# Fitting a minibinder to a DUF262 protein

A tyrosine near the end of the target's first helix offers a partner both an aromatic face and a hydrogen-bonding hydroxyl. The target is a DUF262 domain-containing protein from Enterobacteriaceae, and its partner here is a helical minibinder of 84 residues. Nothing below rests on measurement: every structure and every effect on binding is predicted.

Target sequence: MIEASMEKELQLKADEQIKAYSKKIDFYTSEYTVEILAQKVRAGEYTVPAYQREYTWDEPRKCKFIESLIIGLPIPFVFFWMNDDTGKLEIVDGSQRLRTIEEYFNNRLTLDGLERLDLLNGTRFEDLPLARQRKILNKSVMTPTY

Starting binder: SPRFRMSDEQYDQLYEDYAPYFKKDPDMQKVLKKLVDVAKGSNLDEFKKAVGKFSKKELELILKYKDNPPYVAFMLTIIFALKN

In silico complex, binder last:
């Protein structure tokens, strides 16, 4: 009986937690091209939370993401938080995606270990045909801001 | 809207991206995995109902980490995807 009553209280608190997250999501949505996002990352316009700096993608994971981008698979949204005190955007989710995008388009990532696009192994962004470069840069990414 | 929906593969990647932040708490890693599995194919109301059925220990872990920044980011991402 006490165990069941305590479990009900935990259930109510967990439901309240999820509701609080849902209510706090007062967001607007922007849509940026990959090109514009890479420019903003290079310019330092986004703040990376300290915890996200603890775990960076290794090269295979970065290459897998770029392969998905080139193939044309949907890019997961990049989620920001507006810091009301500074006016700067902080990354909620997507810091490694944004970092990888910036690295690849500035020719600091050489593709390796690709399975679907194995003919691109050993290449960098600058090695792609110009039409392909343009097509990739023009892809849209949804960027909700909380 | 399809723009913000996550595929099952994207939910699995979300787990893989966040699990390392909890490598010292394997029980919490299991909770993250369960949260992702519940989110697949759910809407927000279904997700909340399923989380309400978690065990006492699982619910205690969720509440323990309520202010932990990687957990908050993980949950905000799921909830945003499920709202849309």
């Amino acid at each position: 009986m006490i165990e069941a009553s305590m479990e009900k209280e935990l259930q109510l608190k967990a439901d309240e937690q999820i509701k609080a997250y849902s209510k706090k999501i007062d967001f607007y949505t922007s849509e940026y091209t990959v090109e514009i996002l890479a420019q903003k990352v290079r310019a330092g316009e986004y703040t990376v939370p300290a915890y996200q700096r603890e775990y960076t993608w290794d090269e295979p994971r970065k290459c897998k993401f770029i392969e998905s981008l080139i193939i044309g698979l949907p890019i997961p949204f990049v989620f920001f938080w507006m810091n009301d005190d500074t006016g700067k955007l902080e990354i909620v989710d997507g810091s490694q995606r944004l970092r990888t995008i910036e690295e690849y388009f500035n020719n600091r990532l050489t593709l390796d270990g690709l399975e679907r696009l194995d003919l691109l192994n050993g290449t960098r962004f600058e090695d792609l045909p110009l039409a392909r470069q343009r097509k990739i840069l023009n892809k849209s990414v949804m960027t909700p801001t909380y | 809207s399809p723009r913000f929906r996550m595929s099952d593969e994207q939910y699995d990647q979300l787990y893989e991206d966040y699990a390392p932040y909890f490598k010292k708490d394997p029980d919490m890693q299991k909770v993250l995995k369960k949260l992702v599995d519940v989110a697949k194919g759910s809407n927000l109301d279904e997700f909340k109902k399923a989380v309400g059925k978690f065990s006492k220990k699982e619910l205690e872990l969720i509440l323990k980490y309520k202010d932990n920044p990687p957990y908050v980011a993980f949950m905000l991402t799921i909830i945003f995807a499920l709202k849309n």

The tyrosine is target Y21. With target I18, I25, F77 and F79, it forms a hydrophobic surface that receives the binder's fifth helix. Binder helices 3 and 4 meet the target between L10 and I18, while binder helix 1 faces a more polar patch containing target Y51, Y55, R61 and D93. The starting design is the first running best.

## 1. F54W + M75N

F54W + M75N is predicted to bind worse and is dropped. Binder F54, in a loop, only grazes target E7, whereas M75 in helix 5 rests against target Y21. The edited binder cannot be placed reliably, so its contacts are unknown. A short, polar asparagine is probably a poor partner for the tyrosine ring, but the bulkier tryptophan may share the blame.

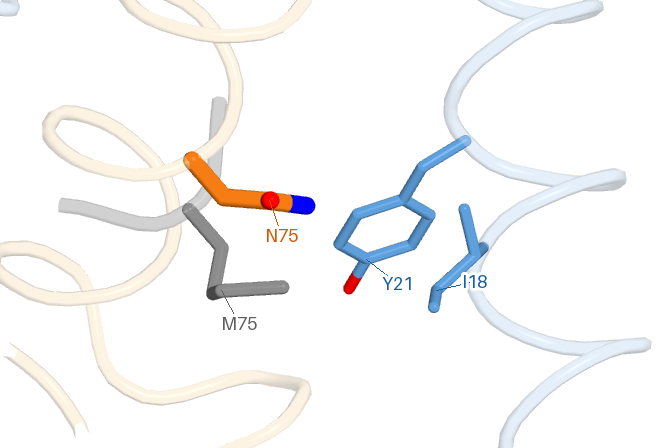
M75N beside target I18 and Y21, with the old side chain gray, the new one orange and target residues blue. These views use one predicted model apiece and draw its polar contacts as dashes; the text counts only contacts that most of the models share.

## 2. N84W

N84W is predicted to be neutral and is not kept. Neither asparagine nor tryptophan makes a lasting contact from the binder's C-terminus, and elsewhere binder F4 loses touch with target F77. A large hydrophobic ring presumably offers little unless it settles against something.

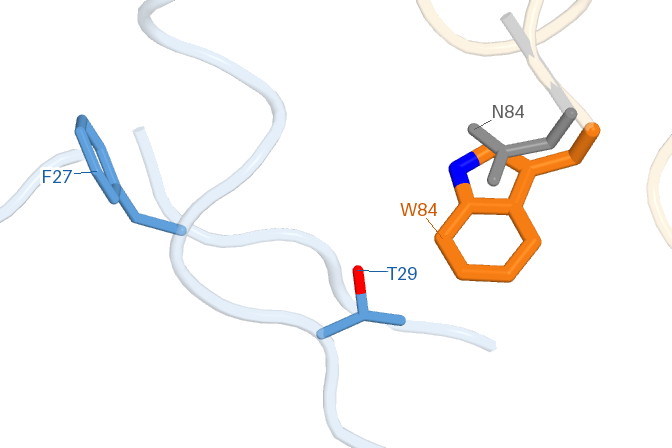
N84W with target F27 and T29.

## 3. M75Y

Predicted binding is weaker with M75Y, so the starting design stays. This time the loss belongs to position 75 alone, although no trustworthy pose shows what replaces the methionine's contact with target Y21. Both substitutions so far bring a polar group and less flexibility, which suggests that this spot suits a pliable, nonpolar chain.

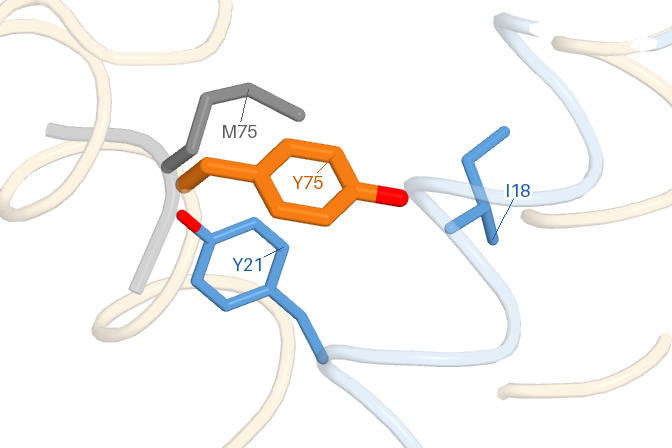
M75Y with target I18 and Y21.

## 4. P69L + I79S

P69L + I79S gives a predicted loss and is discarded. Both edits lie in helix 5, where P69 touches target Y51 and I79 nestles among target I18, Y21, S22 and I25. Serine would leave much of that space empty, and leucine would loosen the backbone at the helix's start. Either could matter, and the new binding mode is too uncertain to tell.

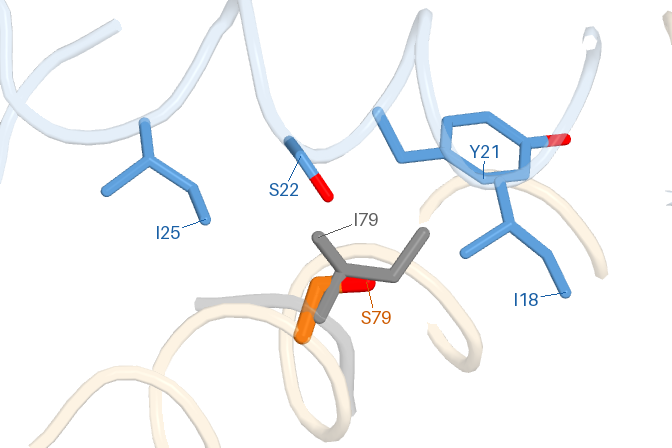
I79S among target I18, Y21, S22 and I25.

## 5. V51T

V51T leaves predicted binding about the same and is not adopted. Threonine has nearly the shape of valine and keeps this helix 3 position against target I18, which may explain the tolerance. Other contacts reshuffle: binder M6 reaches target F77, for example, while binder I62 and Y71 lose their hydrogen bonds to target Q17.

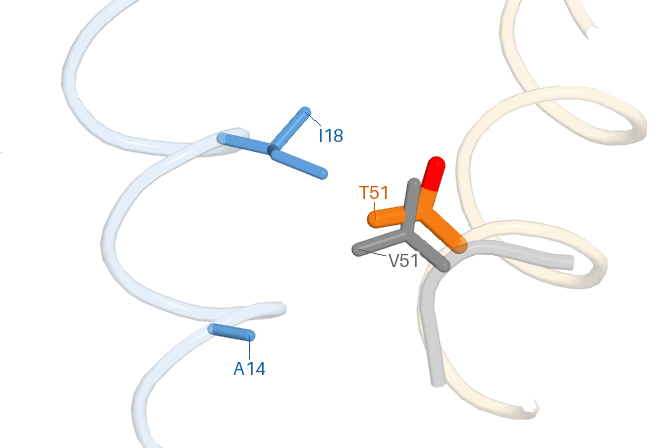
V51T with target A14 and I18.

## 6. K23E + F47Y

K23E + F47Y is predicted to be neutral, and the running best stands. Binder loop residue 23 goes from brushing target Y55 to hydrogen bonding with it. In helix 3, tyrosine meets target I18 as phenylalanine does. A surface hydrogen bond must compete with water, which may be why the new one brings no evident benefit.

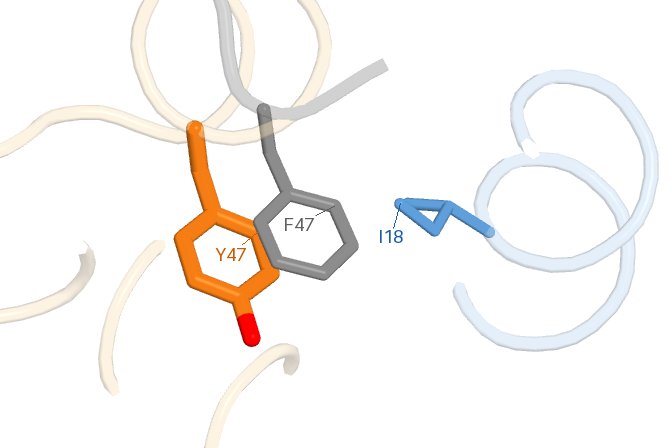
F47Y beside target I18.

## 7. K48R

K48R is predicted to bind better and becomes the running best. The lysine in helix 3 simply leans on target I18. Arginine keeps that contact, extends along target K19 and forms a salt bridge with target D15. Its longer reach and broad guanidinium group plausibly let it serve a hydrophobic residue and a carboxylate together. The predicted gain comes despite the nearby positive charge of K19 and the loss of hydrogen bonds to target Q17.

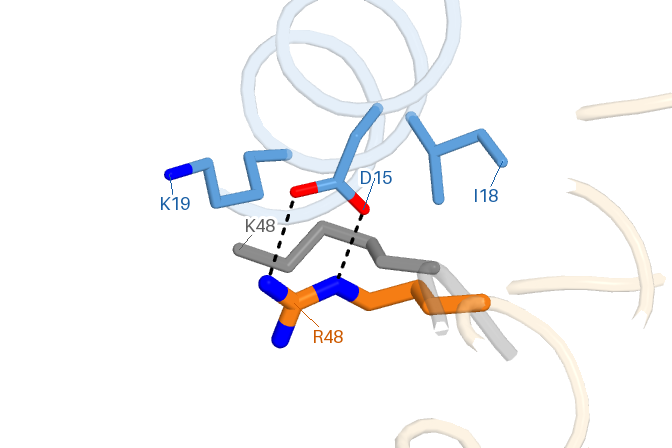
K48R with target D15, I18 and K19.

## 8. R5K

R5K makes no appreciable difference to predicted binding and is left out. Arginine in the binder's N-terminal loop has no stable partner, and lysine only skims target P74. An exchange that conserves charge at the rim probably has little to disturb.

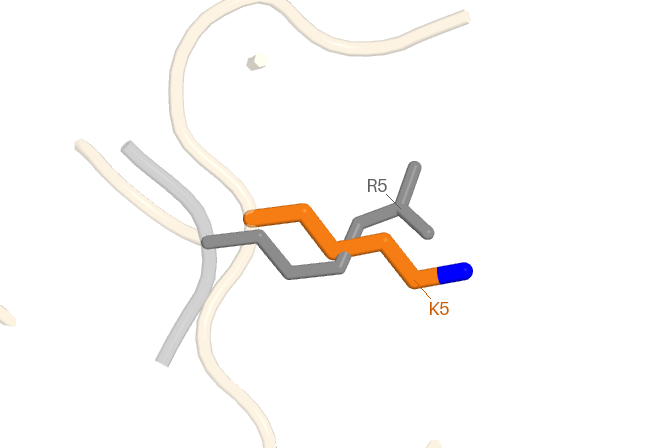
R5K, with no target residue near enough to be drawn.

## 9. V51G + L63F

V51G + L63F is predicted to be deleterious and is rejected. Glycine gives up the valine's contact with target I18. In helix 4, leucine spans target L10 and K13, but phenylalanine keeps only K13. Hydrogen bonds to target Q11 and S22 also disappear. Since threonine is tolerated at 51, that position may need some bulk, and glycine also tends to destabilize helices. Its effect cannot be separated from that of L63F.

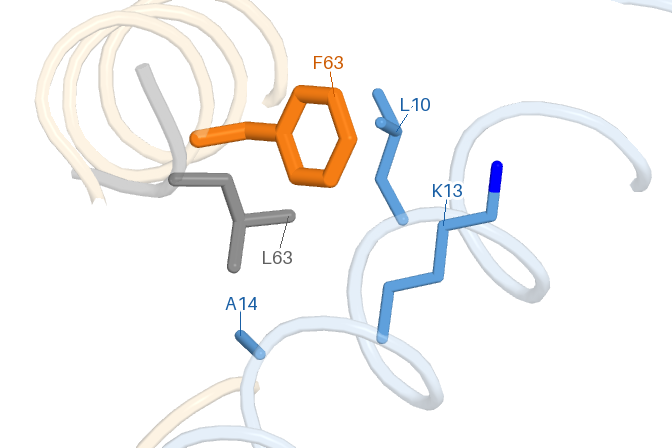
L63F with target L10, K13 and A14.

## 10. R48A + E60K

R48A + E60K produces a large predicted loss, and neither edit is kept. No dependable pose emerges. Alanine cannot reproduce the arginine's salt bridge to target D15 and is probably too short to cover target I18 and K19. E60K reverses a charge on helix 4 beside target L10, where it might repel the nearby target K13. Both edits could contribute.

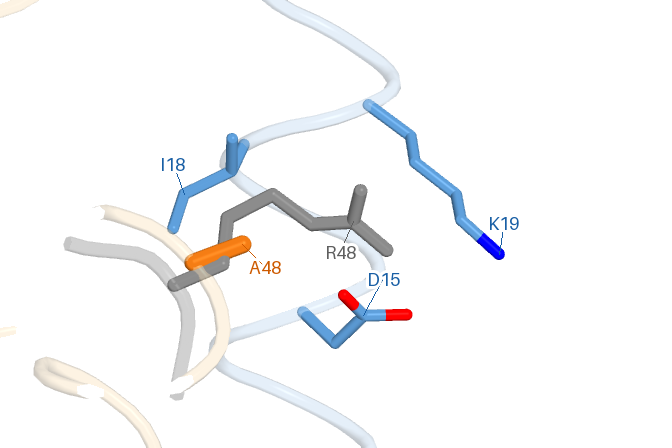
R48A with target D15, I18 and K19.

## 11. Y18R

Y18R is predicted to be neutral, leaving the running best unchanged. This helix 1 residue stays against target D93 and trades a hydrogen bond for a salt bridge. Binder M6, Q10 and Q13 gain packing, while hydrogen bonds from binder P20 and Y21 to target Y55 and Y51 vanish. These shifts, along with the cost of stripping water from charges, may offset the new ion pair.

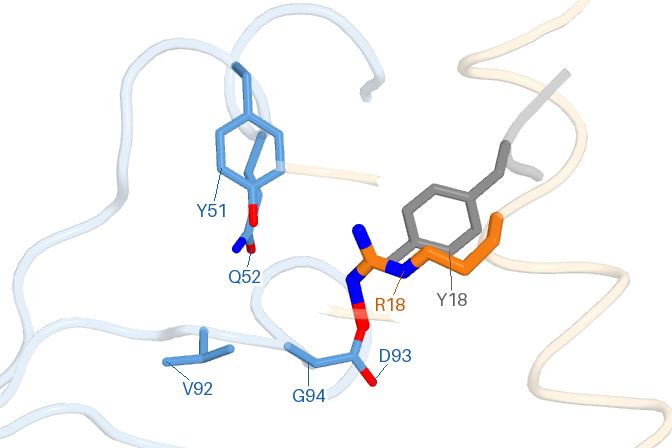
Y18R with target Y51, V92 and D93.

## 12. R48K + L59T

Predicted binding is far weaker with R48K + L59T, and the pair is dropped. The complex is too uncertain for its contacts to be read. Returning to lysine undoes the edit that reaches target D15, yet the starting design has a defined interface with that same lysine. L59T therefore probably adds to the damage, shortening a helix 4 side chain that lies against target L10 and Q11.

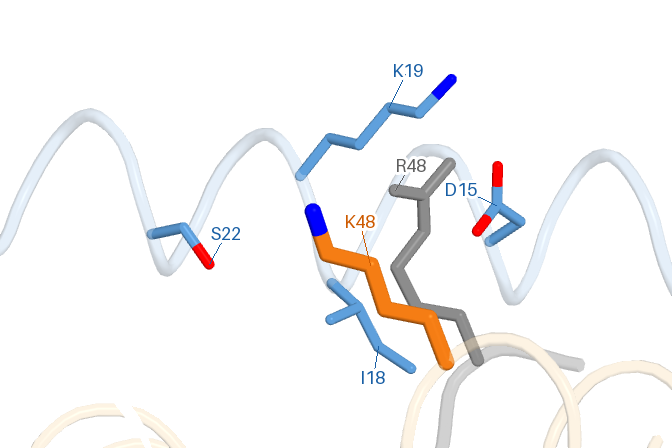
R48K with target D15, I18, K19 and S22.

## 13. F47Y + G52K

F47Y + G52K is predicted to bind about as well as the running best and is not carried forward. Binder Y47 again touches target I18. Binder K52, also in helix 3, retains the backbone hydrogen bond to target Q11 and adds a salt bridge to target D15. That carboxylate already pairs with binder R48, so another cation may have little to add.

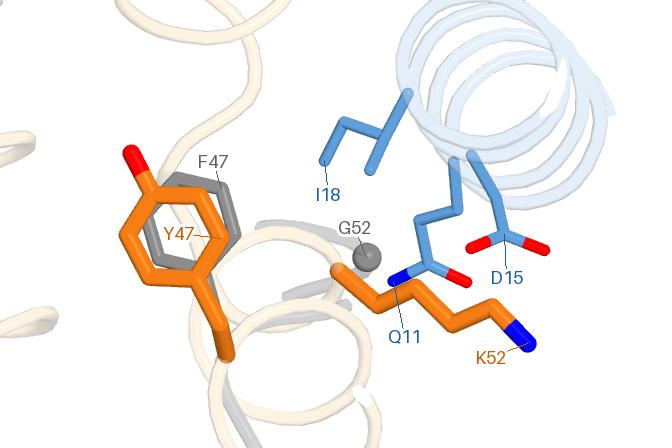
G52K and F47Y with target Q11, D15 and I18.

## 14. Y18R + P20F

Y18R + P20F is a predicted gain, and both edits enter the running best. Binder R18 pairs with target D93 and hydrogen bonds to the backbone of target V92. At position 20, the backbone hydrogen bond to target Y55 goes, but the new ring lies across target E54 and Y55. Binder D17 now engages Y55 too. Because Y18R alone is neutral, the difference points to P20F, by itself or in concert with the arginine, probably through broader packing.

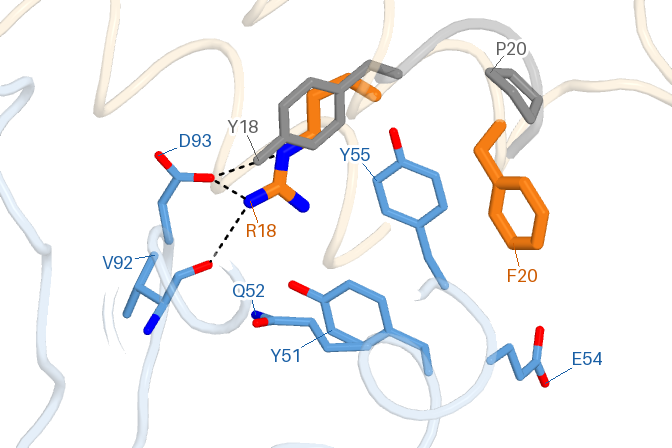
Y18R and P20F with target E54, Y55, V92 and D93.

## 15. D17Y

D17Y is predicted to bind worse, so the aspartate stays. From helix 1, it hydrogen bonds to target Y55 and W57 and forms a salt bridge with target R61. Tyrosine abandons this network and rests against target D93. A compact carboxylate appears well matched to this cluster of hydrogen-bond donors and positive charge, in a way that a large neutral ring is not.

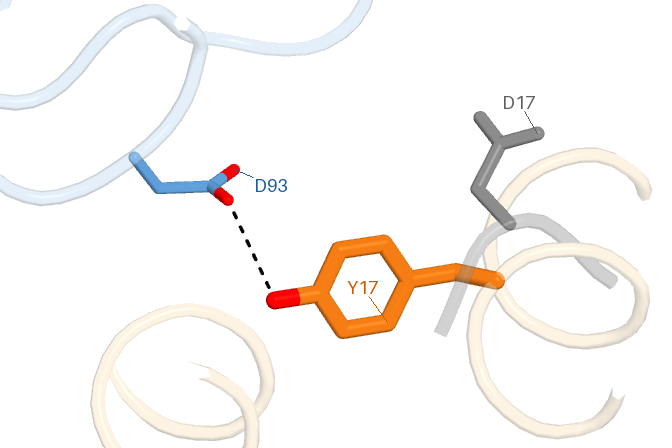
D17Y with target D93, the old binder laid onto the new pose.

## 16. Q13E + I62M

Q13E + I62M gives a large predicted gain and becomes the running best. In helix 1, Q13 lies against target R61, whereas E13 hardly reaches it, and the new salt bridge to R61 comes from binder E16. In helix 4, M62 keeps the backbone hydrogen bond to target Q17, while binder L63 leaves target L10. Extra negative charge near R61 may help, but the contacts do not explain the size of the gain, and neither edit is tested alone.

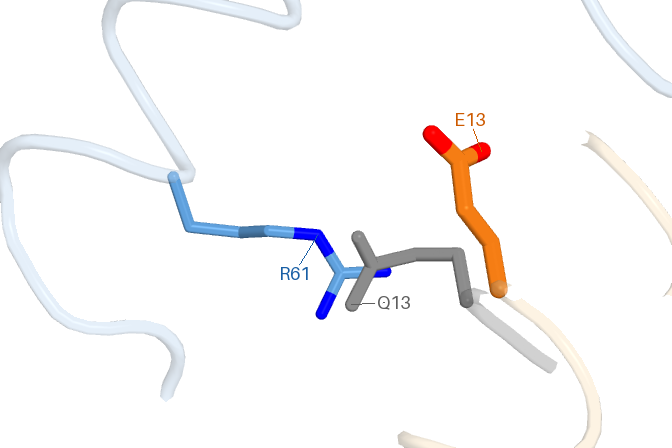
Q13E beside target R61.

## 17. Y21I + N84F

Y21I + N84F is predicted to be strongly deleterious and is discarded. The binder's own Y21, in helix 1, spreads over target Y51, Q52 and Y55, of which isoleucine reaches only Y51. Binder N84 by now touches target F27, but phenylalanine finds no lasting partner, and binder F4 and M6 lose hydrophobic contacts as well. The earlier tolerance of tryptophan at 84 makes Y21I the likelier cause, though that trial uses a different background.

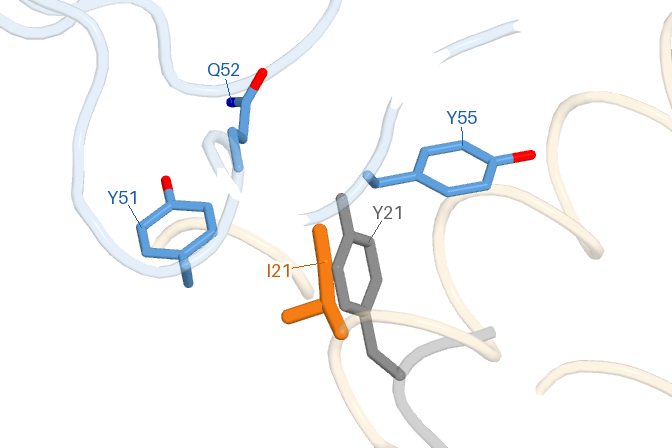
Y21I with target Y51, Q52 and Y55.

## The resulting design

The overall best comes from trial 16 and carries Q13E + Y18R + P20F + K48R + I62M. It is predicted to bind far better than the starting design, and its interface is modelled with confidence.

Final binder: SPRFRMSDEQYDELYEDRAFYFKKDPDMQKVLKKLVDVAKGSNLDEFRKAVGKFSKKELELMLKYKDNPPYVAFMLTIIFALKN

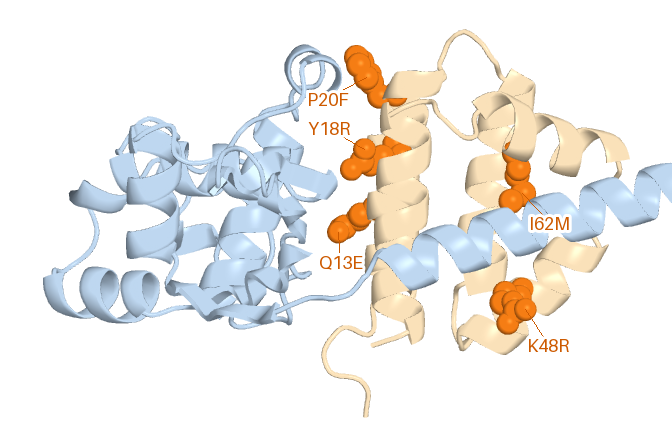
The whole final complex, with the target pale blue, the binder pale orange and side chains that differ from the start as orange spheres.

## What this target wants from a binder

The predictions favor a nonpolar face on binder helix 5. There, M75, L76 and I79 cover target Y21, and F80 meets target I25, F27, F77, F79 and P144. Methionine is preferred to tyrosine at 75, while the roles of L76 and F80 are inferred from contacts alone.

Along the target's first helix, they favor arginine at binder position 48, reaching both target D15 and I18, supported by aliphatic side chains at binder 51, 59 and 63. Similar shapes, such as threonine at 51 or tyrosine at 47, appear tolerated.

On binder helix 1, they favor aspartate at 17 within an acidic stretch facing target R61 and K64, and aromatic rings at 20 and 21 against target Y55. Binder R18 complements target D93 but shows a predicted benefit only alongside F20, and E13 and M62 are supported only as a pair.

The predictions argue against tyrosine at binder 17 or 75. Less certainly, because the evidence comes from paired edits, they also argue against shrinking the side chains at 21, 51, 59 and 79. Substitutions in the binder's terminal loops and a further cation beside target D15 bring no predicted gain.